Researcher: The target is cytidylate kinase from Spirochaetales: MRIAISGKSGCGNTTVSTMVAERLGYPMINYTFRTMAKERGIDFWEFHRMAEKDDSIDRELDERQIALAMAQENCVLGSRLAIWMLEEADVKIYLTASVEERARRIFRREGGEPGKKLEETRERDAFDSARYARIYGIDNNDASRADMVIDTEGRTPEEVTDIIISYVSRGVTLGAHVHGRDCTKKNR

The starting minibinder is: MLTMKEVLVKLYGILRHLGDEDERSAMMKALNEGDYDYPELSYFTDEEREVLRQYRKKFVGEQ

The two are predicted to dock like this:
């Protein structure tokens, strides 16, 4: 079973993905830009400068993550674009929170001016969304690919993880039973 | 002449490539505190750092 988990900055995607992988005993796909730089024997900052001028480097990073996920029988891939890029994932989870809540979470980690963090978060979201649309044709506001959309507002990472594990465990238990076409609804 | 938008594209490109939420948060915290000796911020030229000072005024305040 391959599980893709995505969410905007401040949704807890990395924490939840790590916890899901640990609870299931699944490998977590953790191939990063630093991993790719090390494999090529290139200094991180030199490689970053190359990638600033060549979008194919970021696309190759995404392709390697997908290839690593497809080489596993079981895995978790957590990334901003996983649910769009890993099309053959068995389970696709999208994590949400309001921009206000995400800004508060980001402020707790980064500091800054509390009254201005919301504007900063909106600008960062807009830069990300514009890049995803330009390079990949992906609208990261469109969660229609997700099998489940989870609002993380008012929930701990443990509670969010419990929801995902319950969903995945029911699918495994009901494997043959799922032939009854019960699997298209979100946020049930 | 470098613009705010050009420098922010570089900043967010770095954030994307750090790959680790702790590293991203630490770099942004250093920026918000004005600690330009922080390793990831040393990537920026003196001209780019001047633009980042204007970023601090916009989102952090002048202190």
């Amino acid at each position: 079973m391959r599980i893709a988990i995505s969410g905007k900055s401040g949704c807890g995607n990395t924490t939840v993905s790590t916890m899901v992988a640990e609870r299931l005993g699944y490998p977590m796909i953790n191939y990063t830009f630093r991993t790719m730089a090390k494999e090529r024997g290139i200094d991180f900052w030199e490689f970053h400068r190359m990638a600033e001028k060549d979008d194919s480097i970021d696309r190759e990073l995404d392709e390697r993550q997908i290839a690593l996920a497809m080489a596993q029988e079981n895995c978790v891939l957590g990334s901003r674009l996983a649910i769009w890029m890993l099309e053959e994932a068995d389970v696709k989870i999208y994590l949400t929170a309001s921009v206000e809540e995400r800004a508060r979470r980001i402020f707790r980690r980064e500091g800054g001016e509390p009254g201005k963090k919301l504007e900063e978060t909106r600008e960062r979201d807009a830069f990300d969304s514009a890049r995803y649309a330009r390079i990949y044709g992906i609208d990261n506001n469109d969660a229609s690919r997700a099998d489940m959309v989870i609002d993380t507002e008012g929930r701990t990472p443990e509670e969010v993880t419990d929801i995902i594990i319950s969903y995945v465990s029911r699918g495994v238990t009901l494997g043959a039973h799922v032939h009854g076409r019960d699997c298209t609804k979100k946020n049930r | 002449m470098l613009t705010m938008k050009e420098v922010l594209v570089k900043l967010y490109g770095i954030l994307r490539h750090l790959g680790d939420e702790d590293e991203r948060s630490a770099m942004m915290k250093a920026l918000n505190e004005g600690d330009y000796d922080y390793p990831e911020l040393s990537y920026f030229t003196d001209e780019e750092r001047e633009v980042l000072r204007q970023y601090r005024k916009k989102f952090v305040g002048e202190q």

How does it sit?

Modeller: All structures and binding effects here are predictions, and none is measured. On the binder's first helix, L8, V9 and Y12 gather around target F127, while I14 rests against target W45 and H48. Binder H17, in the following loop, hydrogen-bonds to target H48 and D58. The second helix runs past target R109 and E110, and the third meets target K116, E119, E120 and E123.

Researcher: Each round builds on the best design so far, the parent sequence. Would the binder swap R24Y make binding worse or better?

Modeller: Worse, by prediction. On helix 2, binder R24 sits near the like charge of target R80, whereas tyrosine lies against target R124. Removing that apparent repulsion brings no net benefit, so a rigid ring may suit this polar spot poorly.

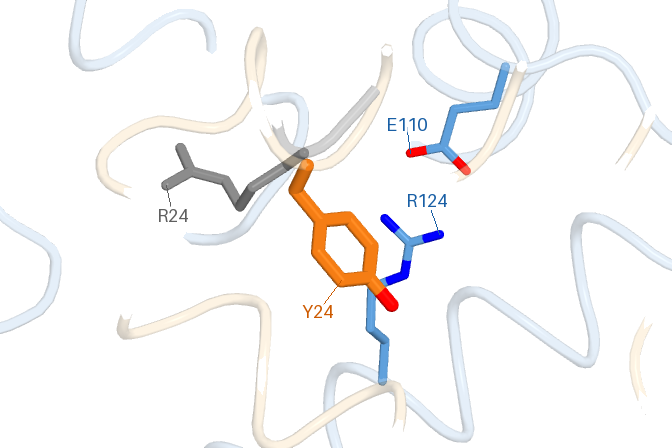
R24Y near target E110 and R124, with the old side chain gray, the new one orange and target residues blue. Only one of the repeated predictions is pictured each time, with dashes for its possible hydrogen bonds; the text goes by what most predictions agree on, which may be fewer bonds.

Researcher: R16Y: keep or toss?

Modeller: Keep; predicted binding improves, making this the parent sequence. On helix 1, arginine forms a salt bridge with target D58 but lies against positively charged target R131. Tyrosine packs against target R131 and Y132, and its backbone hydrogen-bonds to target R80. An uncharged ring is plausibly a better neighbour for these residues.

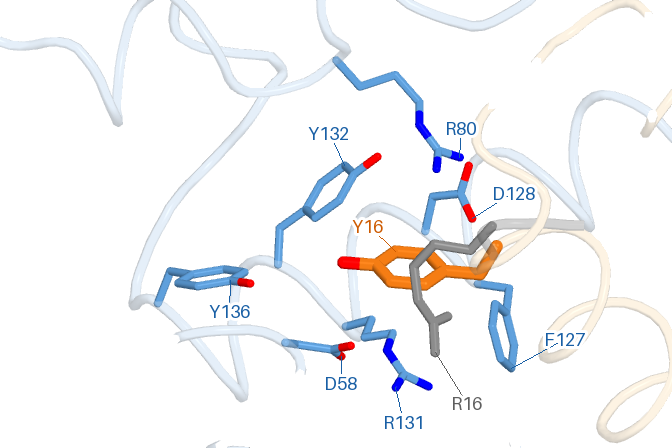
R16Y with target D58, R80, R131 and Y132.

Researcher: Is a version with R24Q, Y36F and F59Y a better binder than the parent sequence?

Modeller: No, they're predicted to be on par, so the parent stays. Glutamine 24 only grazes target S9, R80 and E110, and loop position 36 makes no lasting contact with either ring. On helix 3, Y59 adds a hydrogen bond to target E123 and shifts its packing from target K116 to E120. Individual effects could be cancelling.

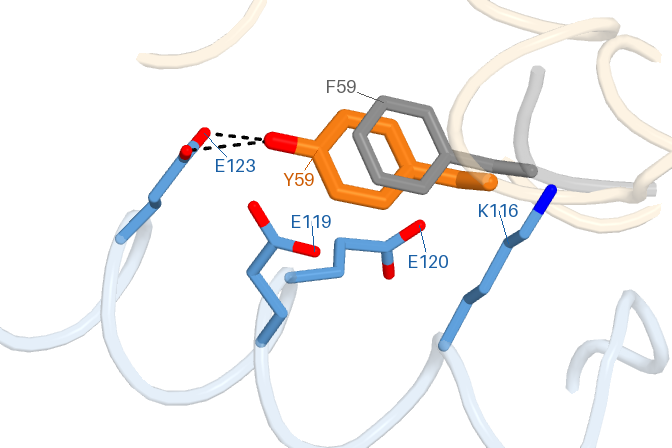
F59Y beside target K116, E119, E120 and E123.

Researcher: Rate R24Y now that the binder carries Y16: helps, hurts or neutral?

Modeller: It hurts predicted binding again and is dropped. Tyrosine both touches and hydrogen-bonds to target R124, but binder L15 loses its contact with that residue. The ring may be competing with a neighbour for the same surface.

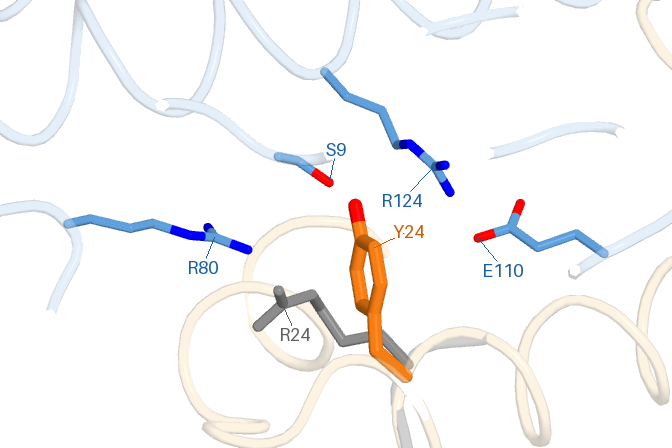
R24Y among target S9, R80, E110 and R124.

Researcher: Would Y16W make binding worse or better?

Modeller: Neither, in the model, so Y16 stays. Tryptophan keeps tyrosine's contacts and also presses against target R80 and D128. The smaller ring apparently already supplies what this site rewards.

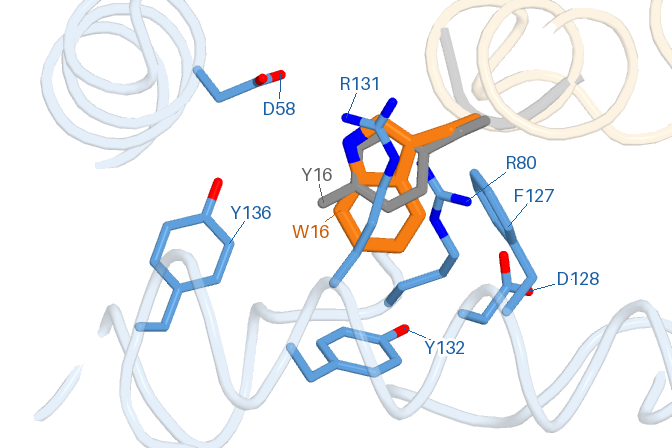
Y16W with target R80, D128, R131 and Y132.

Researcher: Keep or toss Y43F?

Modeller: Either; predicted binding is unaffected, and the parent stands. In this binder loop, tyrosine touches target W45 and H48, while phenylalanine retains only W45. The hydroxyl seems dispensable.

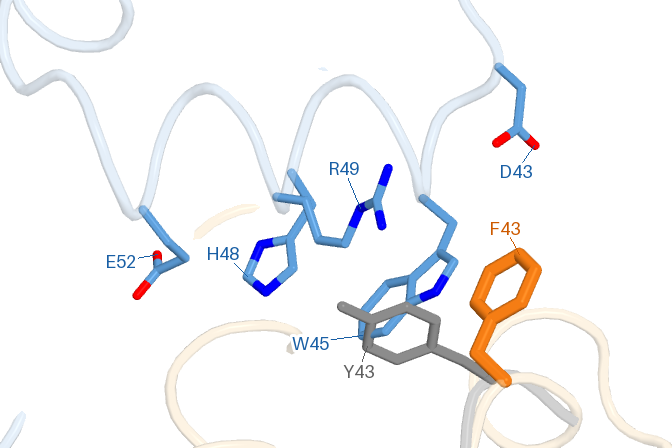
Y43F near target W45, H48, R49 and E52.

Researcher: Does R24F beat the parent sequence?

Modeller: No, it's predicted to bind more poorly, so R24 remains. Like tyrosine, phenylalanine trades proximity to target R80 for packing against target R124. Hydrogen bonds from binder Y12 to target E123 and from binder Y16's backbone to target R80 disappear. Both aromatics fare worse, which suggests the hydroxyl isn't the problem.

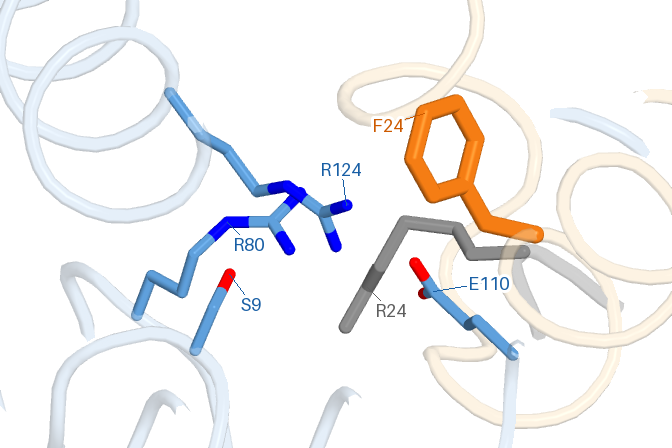
R24F among target S9, R80, E110 and R124.

Researcher: How does E40I rate?

Modeller: Neutral in the prediction, and not carried forward. This loop position loses its salt bridge to target R34 but still touches target W45, so that bridge probably contributes little.

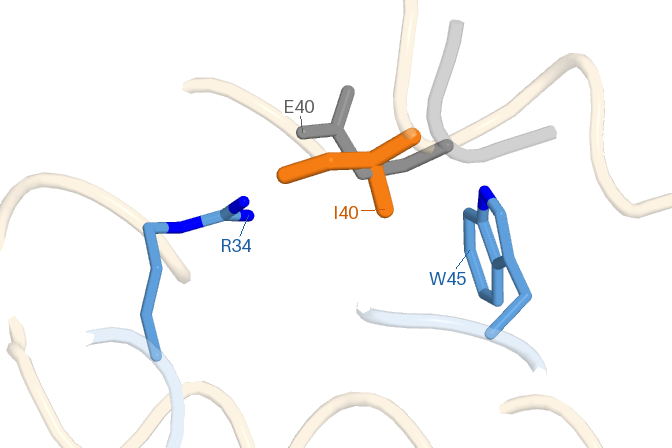
E40I beside target R34 and W45.

Researcher: Would Y12V, L15Y and H17S together make binding worse or better?

Modeller: Far worse, by prediction, and all are discarded. In the parent, binder Y12 contacts target E123, R124 and F127, binder L15 touches target R124, and binder H17 hydrogen-bonds to target H48 and D58. The variant cannot be placed reliably, so its contacts are unknown. Serine may be too short to replace histidine's bonds, but no single swap can be blamed.

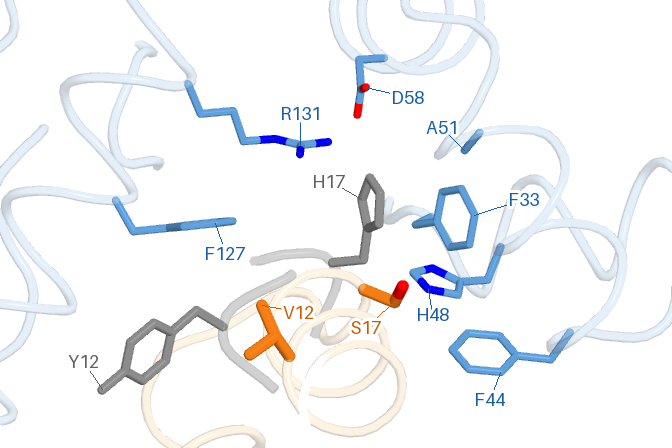
H17S and Y12V with target F33, H48, D58 and F127.

Researcher: M4E, G19N and Y43D: keep or toss?

Modeller: Keep; modelled binding improves, giving a new parent sequence. Position 4, on helix 1, has no stable contact before or after. Where loop glycine 19 only brushes target R80, asparagine rests on target T32 and hydrogen-bonds to the backbone of target F33. Binder D43 gives up target H48, keeps W45 and gains a salt bridge to target R49. Either new polar contact could help, but the credit belongs to the set.

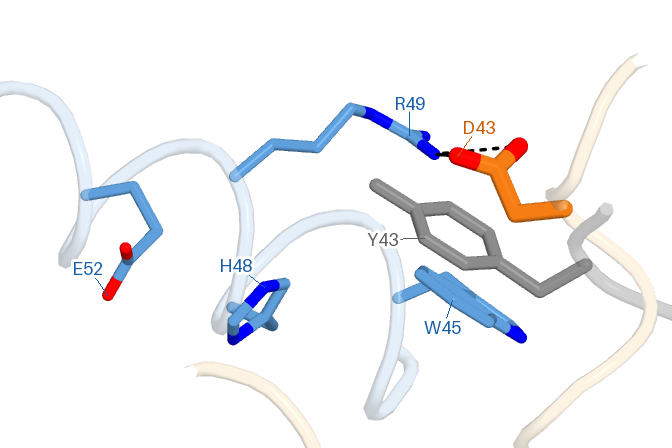
Y43D near target W45, H48, R49 and E52.

Researcher: Is the R56F version a better binder?

Modeller: No, it's computed to be poorer and is dropped. On helix 3, arginine forms a salt bridge with target E120, which phenylalanine hardly reaches. This acidic patch likely prefers a positive partner.

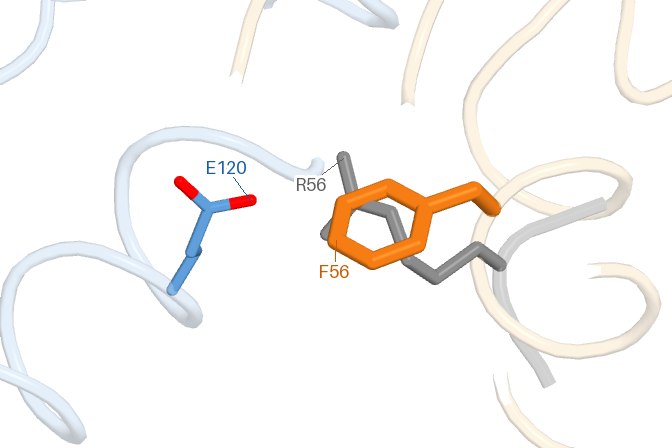
R56F beside target E120, with the old binder laid onto the new pose.

Researcher: Does Y16F help, hurt or do neither?

Modeller: It's predicted to be neutral, so tyrosine stays. Phenylalanine stops packing against target R80 but preserves the backbone hydrogen bond to it, along with the contacts to target R131 and Y132. The ring appears to matter more than its hydroxyl.

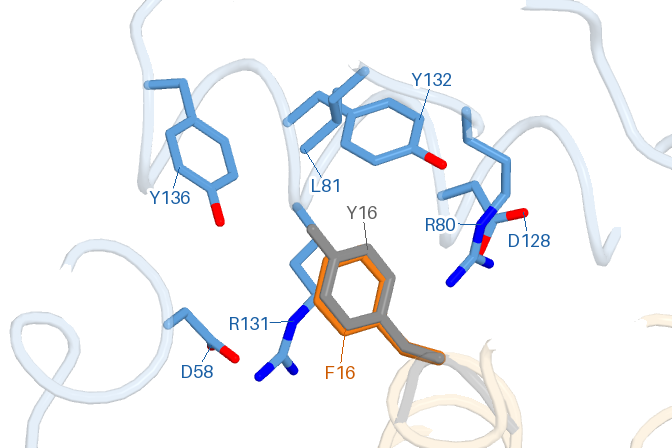
Y16F with target R80, R131 and Y132.

Researcher: Would combining I14V, Y16M and E40N be worse or better?

Modeller: Far worse for predicted binding, so the parent stands. Valine 14 loses isoleucine's contact with target F44. Methionine 16 still reaches target R131 and Y132 but no longer packs against target R80. Asparagine 40 replaces the salt bridge to target R34 with a hydrogen bond and also loses target F44. Small losses may add up, though these contacts don't clearly explain so large a drop.

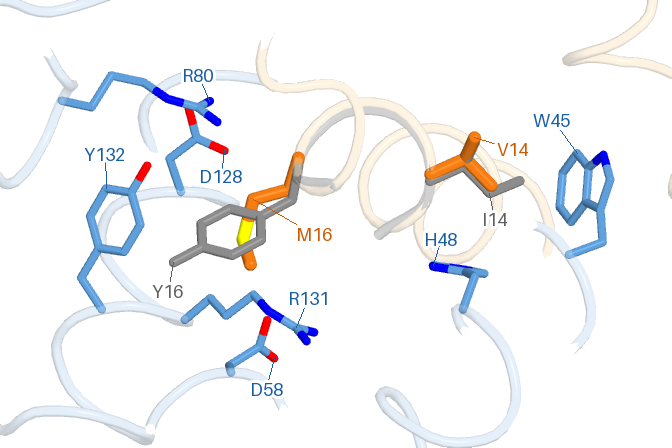
Y16M and I14V with target W45, H48, R80, R131 and Y132.

Researcher: Y12N: keep or toss?

Modeller: Keep; binding is expected to improve, and this becomes the parent sequence. Asparagine still touches target R124 and F127 but gives up tyrosine's hydrogen bond and packing with target E123. Binder K5 now meets that glutamate, and binder E4 forms a salt bridge with target K116, although binder L8 and I14 lose some packing. The smaller side chain may let helix 1 settle differently.

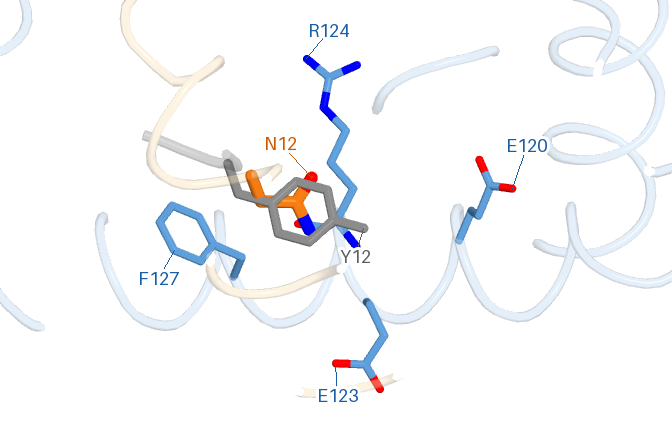
Y12N beside target E120, E123, R124 and F127.

Researcher: Does G13S outperform that parent?

Modeller: No, they're level in the predictions, and glycine stays. Glycine scarcely meets the target from helix 1, while serine hydrogen-bonds to target E52 and touches target F127. The contacts don't explain why this brings no gain.

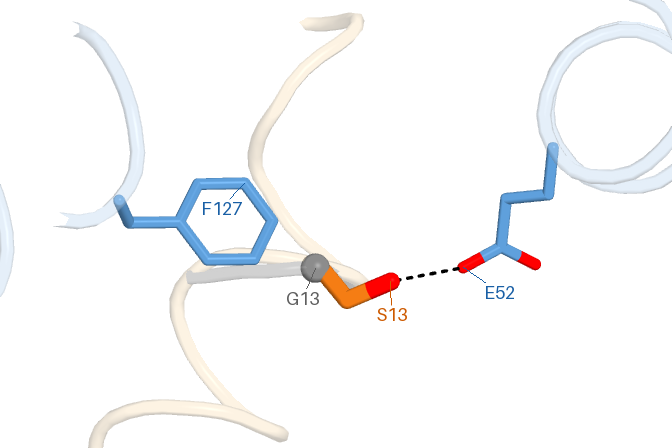
G13S with target E52 and F127.

Researcher: Rate T45I: helps, hurts or neutral?

Modeller: Neutral, as modelled, so it isn't adopted. Both side chains lean on target R49 from a binder loop, suggesting that threonine's hydroxyl is unnecessary there.

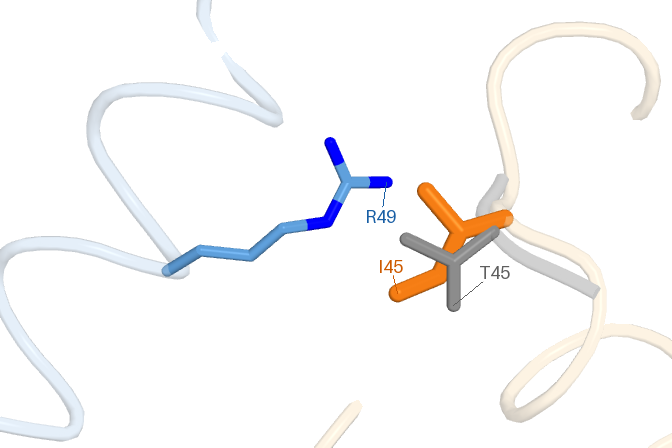
T45I beside target R49.

Researcher: Which design is best overall?

Modeller: The one carrying M4E, Y12N, R16Y, G19N and Y43D: MLTEKEVLVKLNGILYHLNDEDERSAMMKALNEGDYDYPELSDFTDEEREVLRQYRKKFVGEQ

It is predicted to bind far better than the starting design, with a confidently modelled interface.

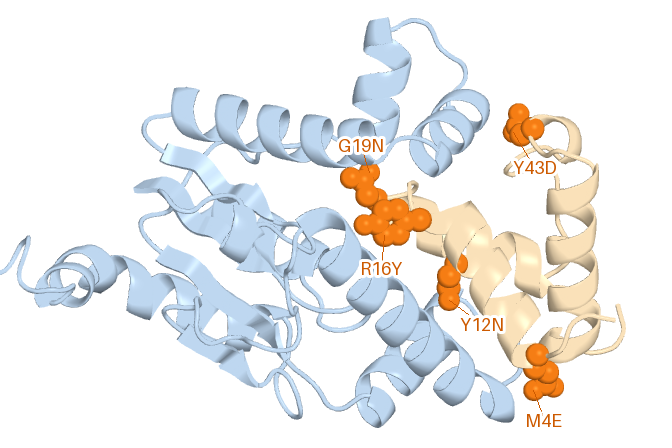
The final complex, with the target pale blue, the binder pale orange and side chains that differ from the start as orange spheres.

Researcher: What does this target want from a binder?

Modeller: The clearest predicted preferences lie on helix 1. Binder position 16 favors an aromatic ring over arginine against target R131 and Y132, with tyrosine, phenylalanine and tryptophan doing about equally well. Position 12 favors compact, polar asparagine over tyrosine beside target R124 and F127.

The predictions also favor binder E4, N19 and D43 as a set. In the final model they meet target K116, F33 and W45 respectively, and binder E48 supplies the salt bridge to target R49. Binder H17 hydrogen-bonds to target H48 and D58, and binder S25 to target R109 and E110, though no swap isolates either.

The predictions argue against tyrosine or phenylalanine at binder position 24 and phenylalanine at 56, where arginine does better in each case. They strongly disfavor Y12V with L15Y and H17S, and I14V with Y16M and E40N. Extra contacts alone, as with binder W16 or S13, need not improve predicted binding.